The target is a response regulator receiver domain-containing protein from Alishewanella.

Target sequence: MFNVLFVDDELLLLEAYRRMLRQSPFQCHTLTDSAQVMDFLSQQSVDIVVADQLMPALTGGELLQQLVKKHPAIKRVLISGNLNLVEPAARVAAHSLLEKPCSKAVLLSTLQALMEPA

Starting binder: MNFKKLARKAKEEQDRFLKFYLEIKAKPRRTKKDLETLDRILDRYFELVKRYSQIERLRHAGKEGAFAIEEAERRYKELKKEFYEIKAEVNKLN

Backbone model:
């Protein structure tokens, strides 16, 4: 069972992702406030972080850049409504880039690929 | 084109979805129909997010001047139709 943390300020989108992961090998965790991520990670093991790019305080790209430094083993996914607007530093920090919203098939295949051995 | 007005309406509907979802989730006992309604709310919310993202991408393409006016208007009309179909379905859930 792999632990996935979704970070997005839209509660119902997080609930939709939770529904998509039912009966999958992924246990879904959600946060609506990107400022709470580092505290959450101090108390919960996470294999993958999936972050929305546009969030009020800390953007997804900024969050993933912090994770590169503080939790480098965590796989990093950035979701954006327009990937063309994602800054280069944020693109480099992400293992995968997904367009928002992400279908169940695309989400699952991305997560599965990230957890497969090289 | 009035992309700004359509985007505002999409945001208003996202707020209605959240309110409706929370009202059902707050019930002490939920029927099978309630659970089906929660699923439909999530389905329609997901489609609204998809349409909102498409509206924003179209608006950006128009600002950059690289997008053909006819294609932009056709895509806008399709998205507007889909948005109002989603809105009508949500109103039936209420």
């Amino acid at each position: 069972m792999f632990n996935v943390l979704f970070v997005d300020d839209e509660l119902l989108l997080l609930e939709a992702y939770r529904r998509m992961l039912r009966q999958s090998p992924f246990q879904c965790h959600t946060l609506t406030d990107s400022a709470q991520v580092m505290d959450f990670l101090s108390q919960q093991s996470v294999d993958i972080v999936v972050a929305d790019q546009l969030m009020p305080a800390l953007t997804g790209g900024e969050l993933l850049q912090q994770l590169v430094k503080k939790h480098p083993a965590i796989k990093r996914v950035l979701i954006s409504g327009n990937l063309n607007l994602v800054e280069p530093a944020a693109r480099v920090a992400a293992h995968s880039l997904l367009e928002k919203p992400c279908s169940k098939a695309v989400l699952l295949s991305t997560l599965q690929a990230l957890m497969e051995p090289a | 084109m009035n992309f700004k007005k359509l985007a505002r309406k999409a945001k208003e509907e996202q707020d209605r979805f959240l309110k409706f979802y929370l009202e059902i989730k707050a019930k002490p006992r939920r029927t099978k129909k309630d659970l089906e309604t929660l699923d439909r709310i999530l389905d329609r919310y997901f489609e609204l997010v998809k349409r909102y993202s498409q509206i924003e991408r179209l608006r950006h393409a128009g600002k950059e001047g690289a997008f053909a006016i006819e294609e932009a208007e056709r895509r806008y009309k399709e998205l507007k139709k889909e948005f109002y179909e989603i809105k009508a379905e949500v109103n039936k859930l209420n």

All structures and outcomes here are computed predictions, not measurements, and real binding may differ.

Problem: What does Tyr45Gln/Lys50Glu, in the binder's second helix, do to the starting design?

Solution: It is predicted to destabilize the complex. Gln45 keeps Tyr45's contact with target Leu12 but loses Leu13 and the hydrogen bond to Glu10, which binder Gln14 picks up. Position 50 still touches target Pro101 despite its reversed charge. Neither edit can be blamed alone.

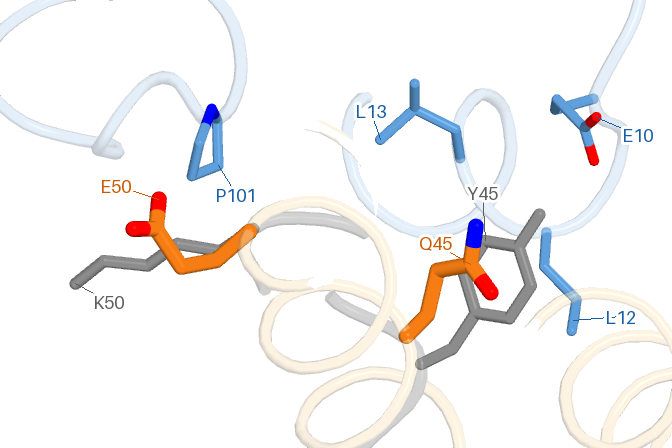
Tyr45Gln/Lys50Glu beside target Glu10, Leu12, Leu13 and Pro101, with old side chains gray, new ones orange and target residues blue. Only one of the repeated predictions is pictured each time, with dashes for its possible hydrogen bonds; only those that persist from model to model count as bonds in the text.

Problem: How does Val49Ile, in the same helix, fare?

Solution: The predicted loss is large. Val49 rests against target Lys100 and Pro101, whereas the mutant cannot be placed reliably. The site may lack room for an extra carbon.

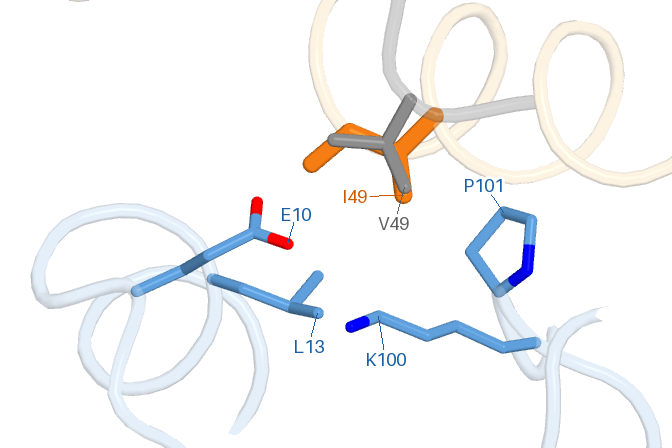
Val49Ile overlaid on the earlier pose, near target Glu10, Leu13, Lys100 and Pro101.

Problem: What happens with Tyr45Asn alone?

Solution: The modelled interface improves, and this mutant becomes the current lead. Asn45 touches target Leu12 and gives up Leu13 and Glu10, while binder Gln14 bonds to Glu10. The Gln45 mutant makes the same exchange, so the difference may lie in asparagine's shorter side chain or in keeping binder Lys50.

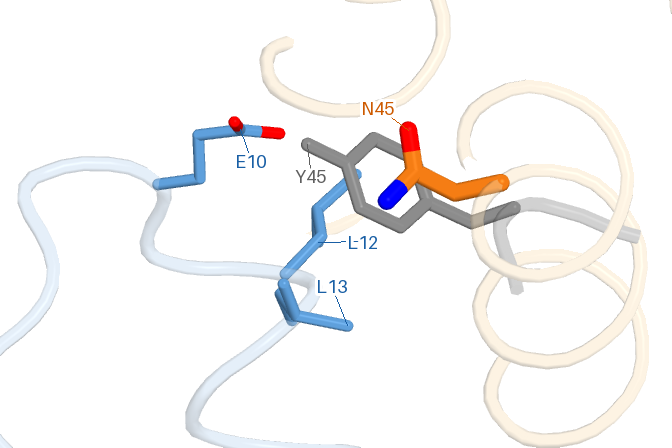
Tyr45Asn beside target Glu10, Leu12 and Leu13.

Problem: What follows from Leu42Trp/Ser53Thr, both in the second helix?

Solution: The modelled interface deteriorates sharply, leaving no dependable placement. In the current lead, Leu42 nestles among target Leu12, Glu15 and Arg19, while Ser53 only grazes the target. The bulky tryptophan plausibly fails to fit, though threonine may contribute.

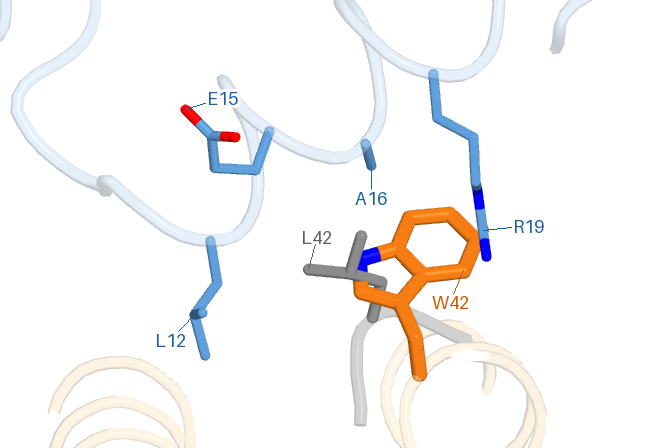
Leu42Trp overlaid on the earlier pose, near target Leu12, Glu15, Ala16 and Arg19.

Problem: How does Arg57Tyr, farther along that helix, compare?

Solution: It is predicted to destabilize the complex greatly. Arg57 hydrogen-bonds to the backbone of target Gly81, lies against Asn82 and forms a salt bridge with Glu99. The mutant has no trustworthy pose, probably because a rigid, neutral ring cannot replace arginine's reach and charge.

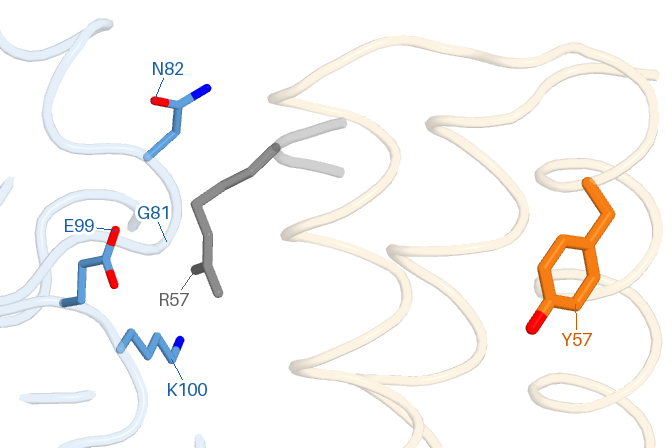
Arg57Tyr overlaid on the earlier pose, near target Gly81, Asn82, Glu99 and Lys100.

Problem: What comes of Phe17Leu/Arg44Leu, in the first and second helices?

Solution: This is a predicted gain, and both edits join the current lead. Position 17 merely brushes target Leu12 before and after, and position 44 makes no lasting target contact. The contacts do not explain the gain.

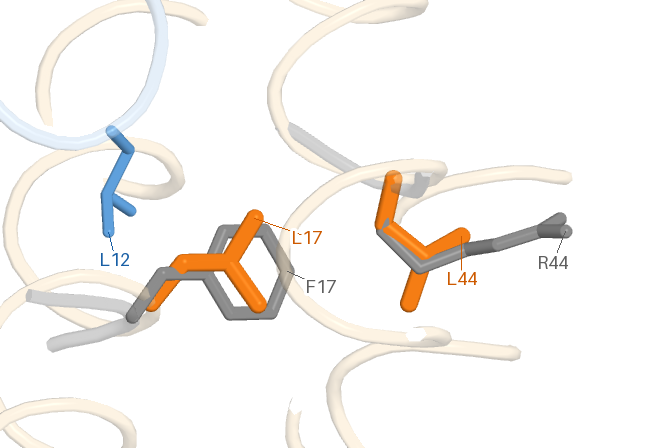
Phe17Leu/Arg44Leu with target Leu12.

Problem: What does Asn45Val/Ser53Trp do in the second helix?

Solution: The modelled interface deteriorates. Val45 retains the contact with target Leu12. Trp53 trades serine's hydrogen bond to the target's Lys100 backbone for packing against Leu54, Gly81 and Lys100. Binder Leu18 and Arg57 lose some packing and Phe46 shifts its contacts, suggesting that added bulk disturbs the fit.

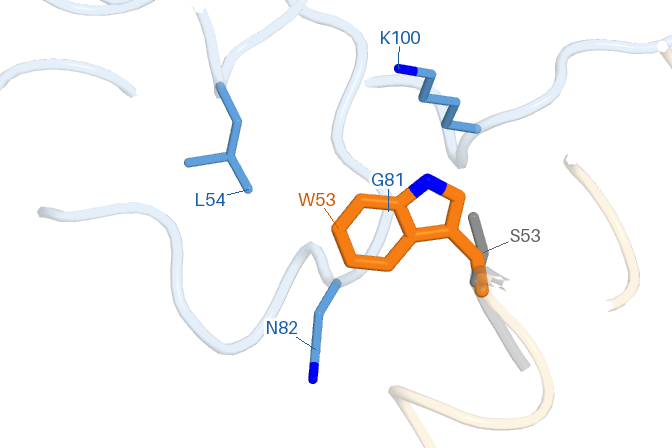
Ser53Trp beside target Leu54, Gly81, Asn82 and Lys100.

Problem: How about Asn45His/Glu78Ile, in the second and third helices?

Solution: The result is a predicted loss. His45 reaches target Leu13 as well as Leu12, while binder Phe46 loses Leu13, so the larger residue may crowd its neighbour. Position 78 has no steady target contact, but an indirect effect remains possible.

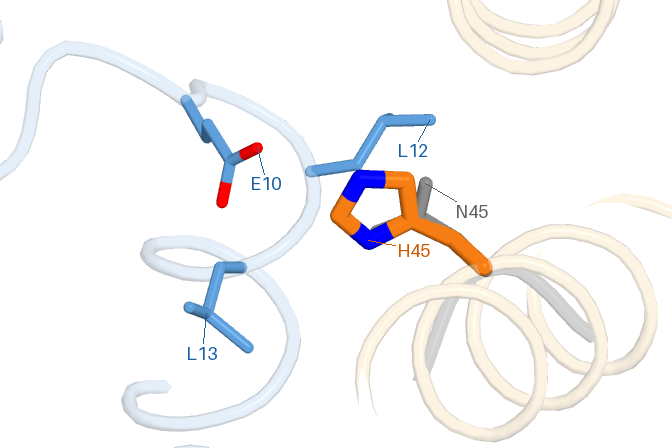
Asn45His beside target Glu10, Leu12 and Leu13.

Problem: What is the effect of Leu18Lys/Leu42Arg, in the first and second helices?

Solution: The pair is predicted to destabilize the complex severely, and no reliable pose emerges. Binder Leu18 ordinarily covers target Leu11 and Leu12, and binder Leu42 meets Leu12, Glu15 and Arg19. Positive charges likely suit neither the target's oily leucines nor its arginine.

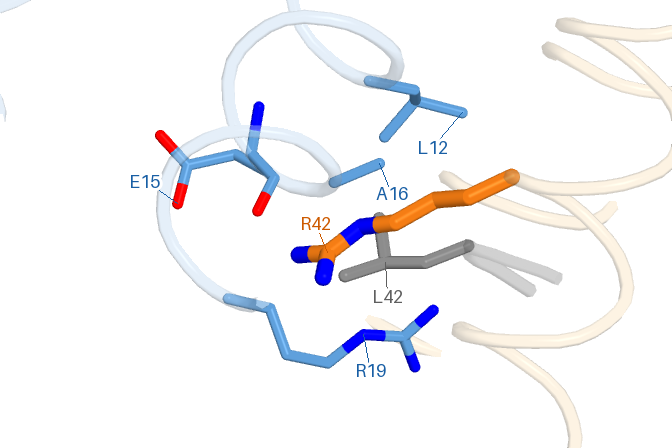
Leu42Arg overlaid on the earlier pose, near target Leu12, Glu15, Ala16 and Arg19.

Problem: How does Phe46Ile/Lys50Ile, midway along the second helix, turn out?

Solution: It brings a predicted loss. Phe46 spans target Leu13, Met20, Pro101 and Cys102, but Ile46 reaches only Ala16. Position 50 stays against target Pro101. Emptying the ring's hydrophobic site seems the likelier cause, although the edits are not separated.

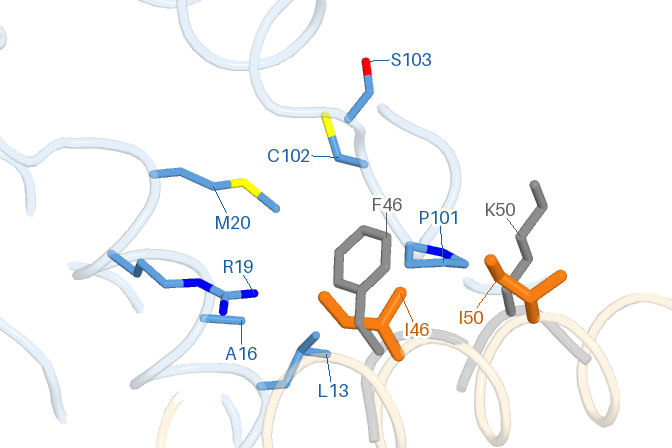
Phe46Ile/Lys50Ile beside target Leu13, Ala16, Met20, Pro101 and Cys102.

Problem: What results from Val49Gln/Ser53His, one helical turn apart?

Solution: The modelled interface deteriorates. Gln49 keeps target Pro101 and gains a hydrogen bond to Glu10 but leaves Lys100. His53 lies against target Gly81 and Lys100 without serine's bond to the backbone. This stretch appears to prefer compact side chains.

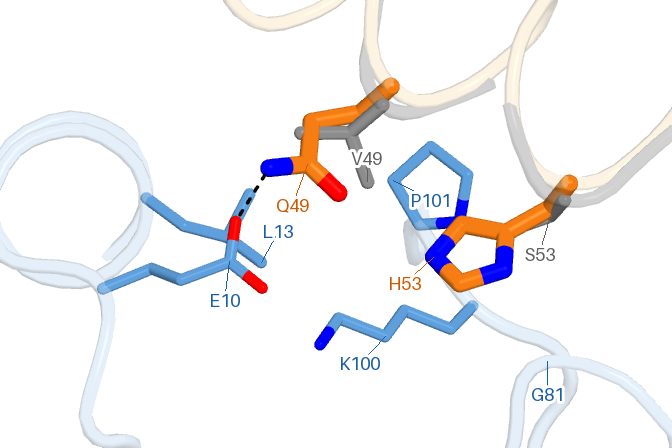
Val49Gln/Ser53His beside target Glu10, Gly81, Lys100 and Pro101.

Problem: Where does Gln14Leu/His60Lys, in the first and second helices, leave the design?

Solution: Predicted stability is essentially unchanged, and the current lead stays. Lys60 touches target Leu85 as histidine does. The hydrogen bonds from binder Gln14 to target Glu10 and from binder Ser53 to target Lys100 disappear, suggesting that neither is essential.

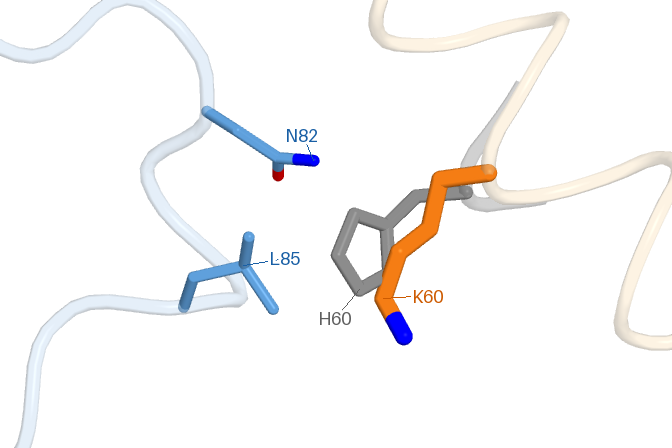
His60Lys beside target Asn82 and Leu85.

Problem: What does Leu42Pro do within the second helix?

Solution: It is predicted to destabilize the complex. Pro42 keeps target Glu15 and adds Ala16 but loses Leu12 and Arg19. New contacts elsewhere, including a salt bridge from binder Asp39 to target Arg22, apparently do not compensate. Proline, lacking a backbone amide hydrogen, may also strain the helix.

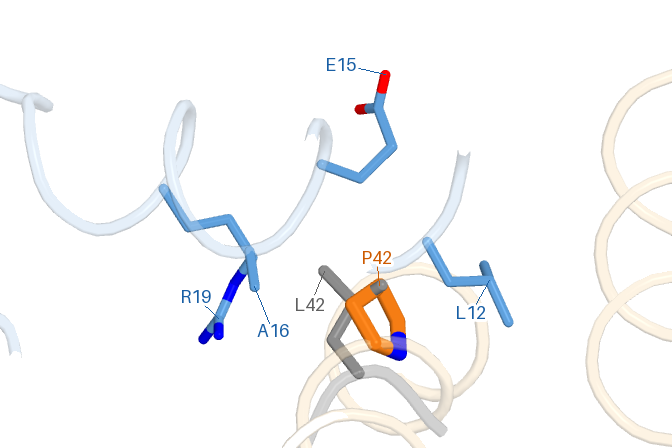
Leu42Pro beside target Leu12, Glu15, Ala16 and Arg19.

Problem: How does the binder respond to Arg57Ile?

Solution: A predicted loss follows. Ile57 still touches target Asn82, but the Gly81 hydrogen bond and Glu99 salt bridge are gone. Together with the tyrosine mutant, this suggests that arginine's charged tip matters here.

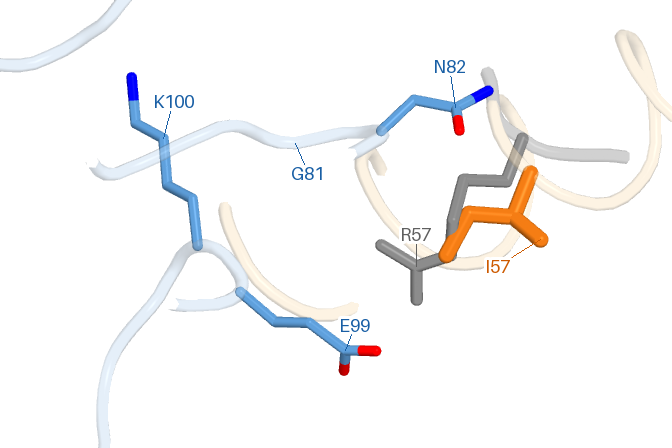
Arg57Ile beside target Gly81, Asn82, Glu99 and Lys100.

Problem: What about Phe20Met/Gly62Val, in the binder's first and second helices?

Solution: The pair is predicted to stabilize the complex and is carried into the current lead. Neither position steadily touches the target before or after, but binder Ile41 now meets target Leu12. The benefit may be indirect, through the binder's own packing.

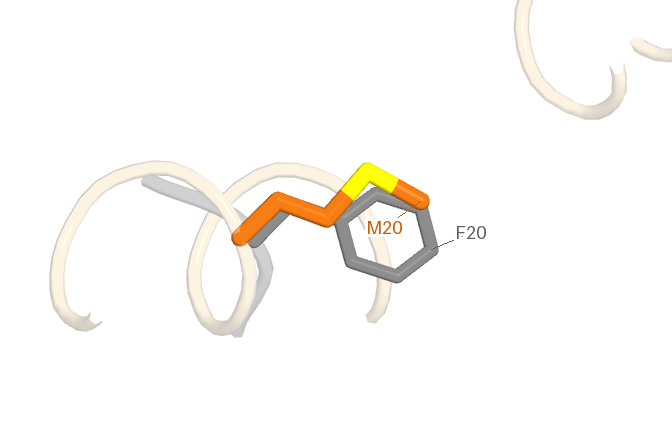
Binder edit Phe20Met, with no target residue near enough to draw.

Problem: What happens with Asp39Thr/Asn45Tyr, both in the second helix?

Solution: The modelled interface deteriorates greatly, and the binder shifts position. Thr39 loses aspartate's salt bridge and backbone hydrogen bond with target Arg19. Tyr45 leaves target Leu12 and only skims Asn82, while binder Leu18, Ile41 and Leu42 all lose contacts. The starting design accommodates Tyr45, so the lost Asp39 anchor may contribute to the shift.

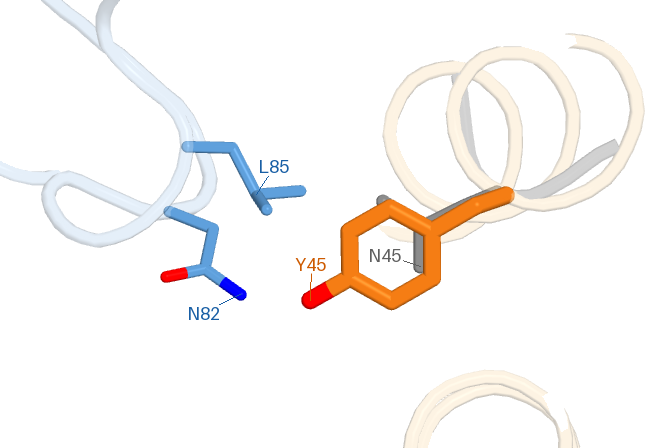
Asn45Tyr near target Asn82 and Leu85, with the old binder overlaid on the new pose.

The best design overall carries Phe17Leu/Phe20Met/Arg44Leu/Tyr45Asn/Gly62Val. It shows a large predicted gain over the start, and its interface is modelled with confidence.

Final binder: MNFKKLARKAKEEQDRLLKMYLEIKAKPRRTKKDLETLDRILDLNFELVKRYSQIERLRHAVKEGAFAIEEAERRYKELKKEFYEIKAEVNKLN

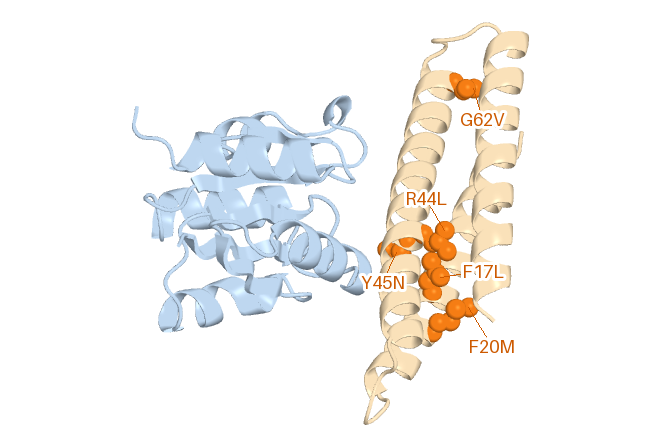
The whole final complex, with the target pale blue, the binder pale orange and side chains that differ from the start as orange spheres.

Against this target, the predictions favor a hydrophobic centre with charged anchors on either side. In the centre, binder Leu18, Ile41 and Leu42 cover the patch around target Leu12, an aromatic Phe46 sits among target Leu13, Met20, Pro101 and Cys102, and a compact Val49 meets target Lys100 and Pro101. On one side, acidic binder Asp39 and Asp43 pair with target Arg19. On the other, binder Arg57 engages target Gly81 and Glu99.

The predictions also favor small polar residues at binder positions 45 and 53, namely asparagine and serine, and show that edits outside the contact surface can help. They disfavor enlarging Val49, putting proline at 42 or replacing Arg57 with a neutral residue. Judging only from paired edits, they also disfavor positive charge at 18 and 42, bulky rings at 42 and 53, and removing Phe46 or Asp39.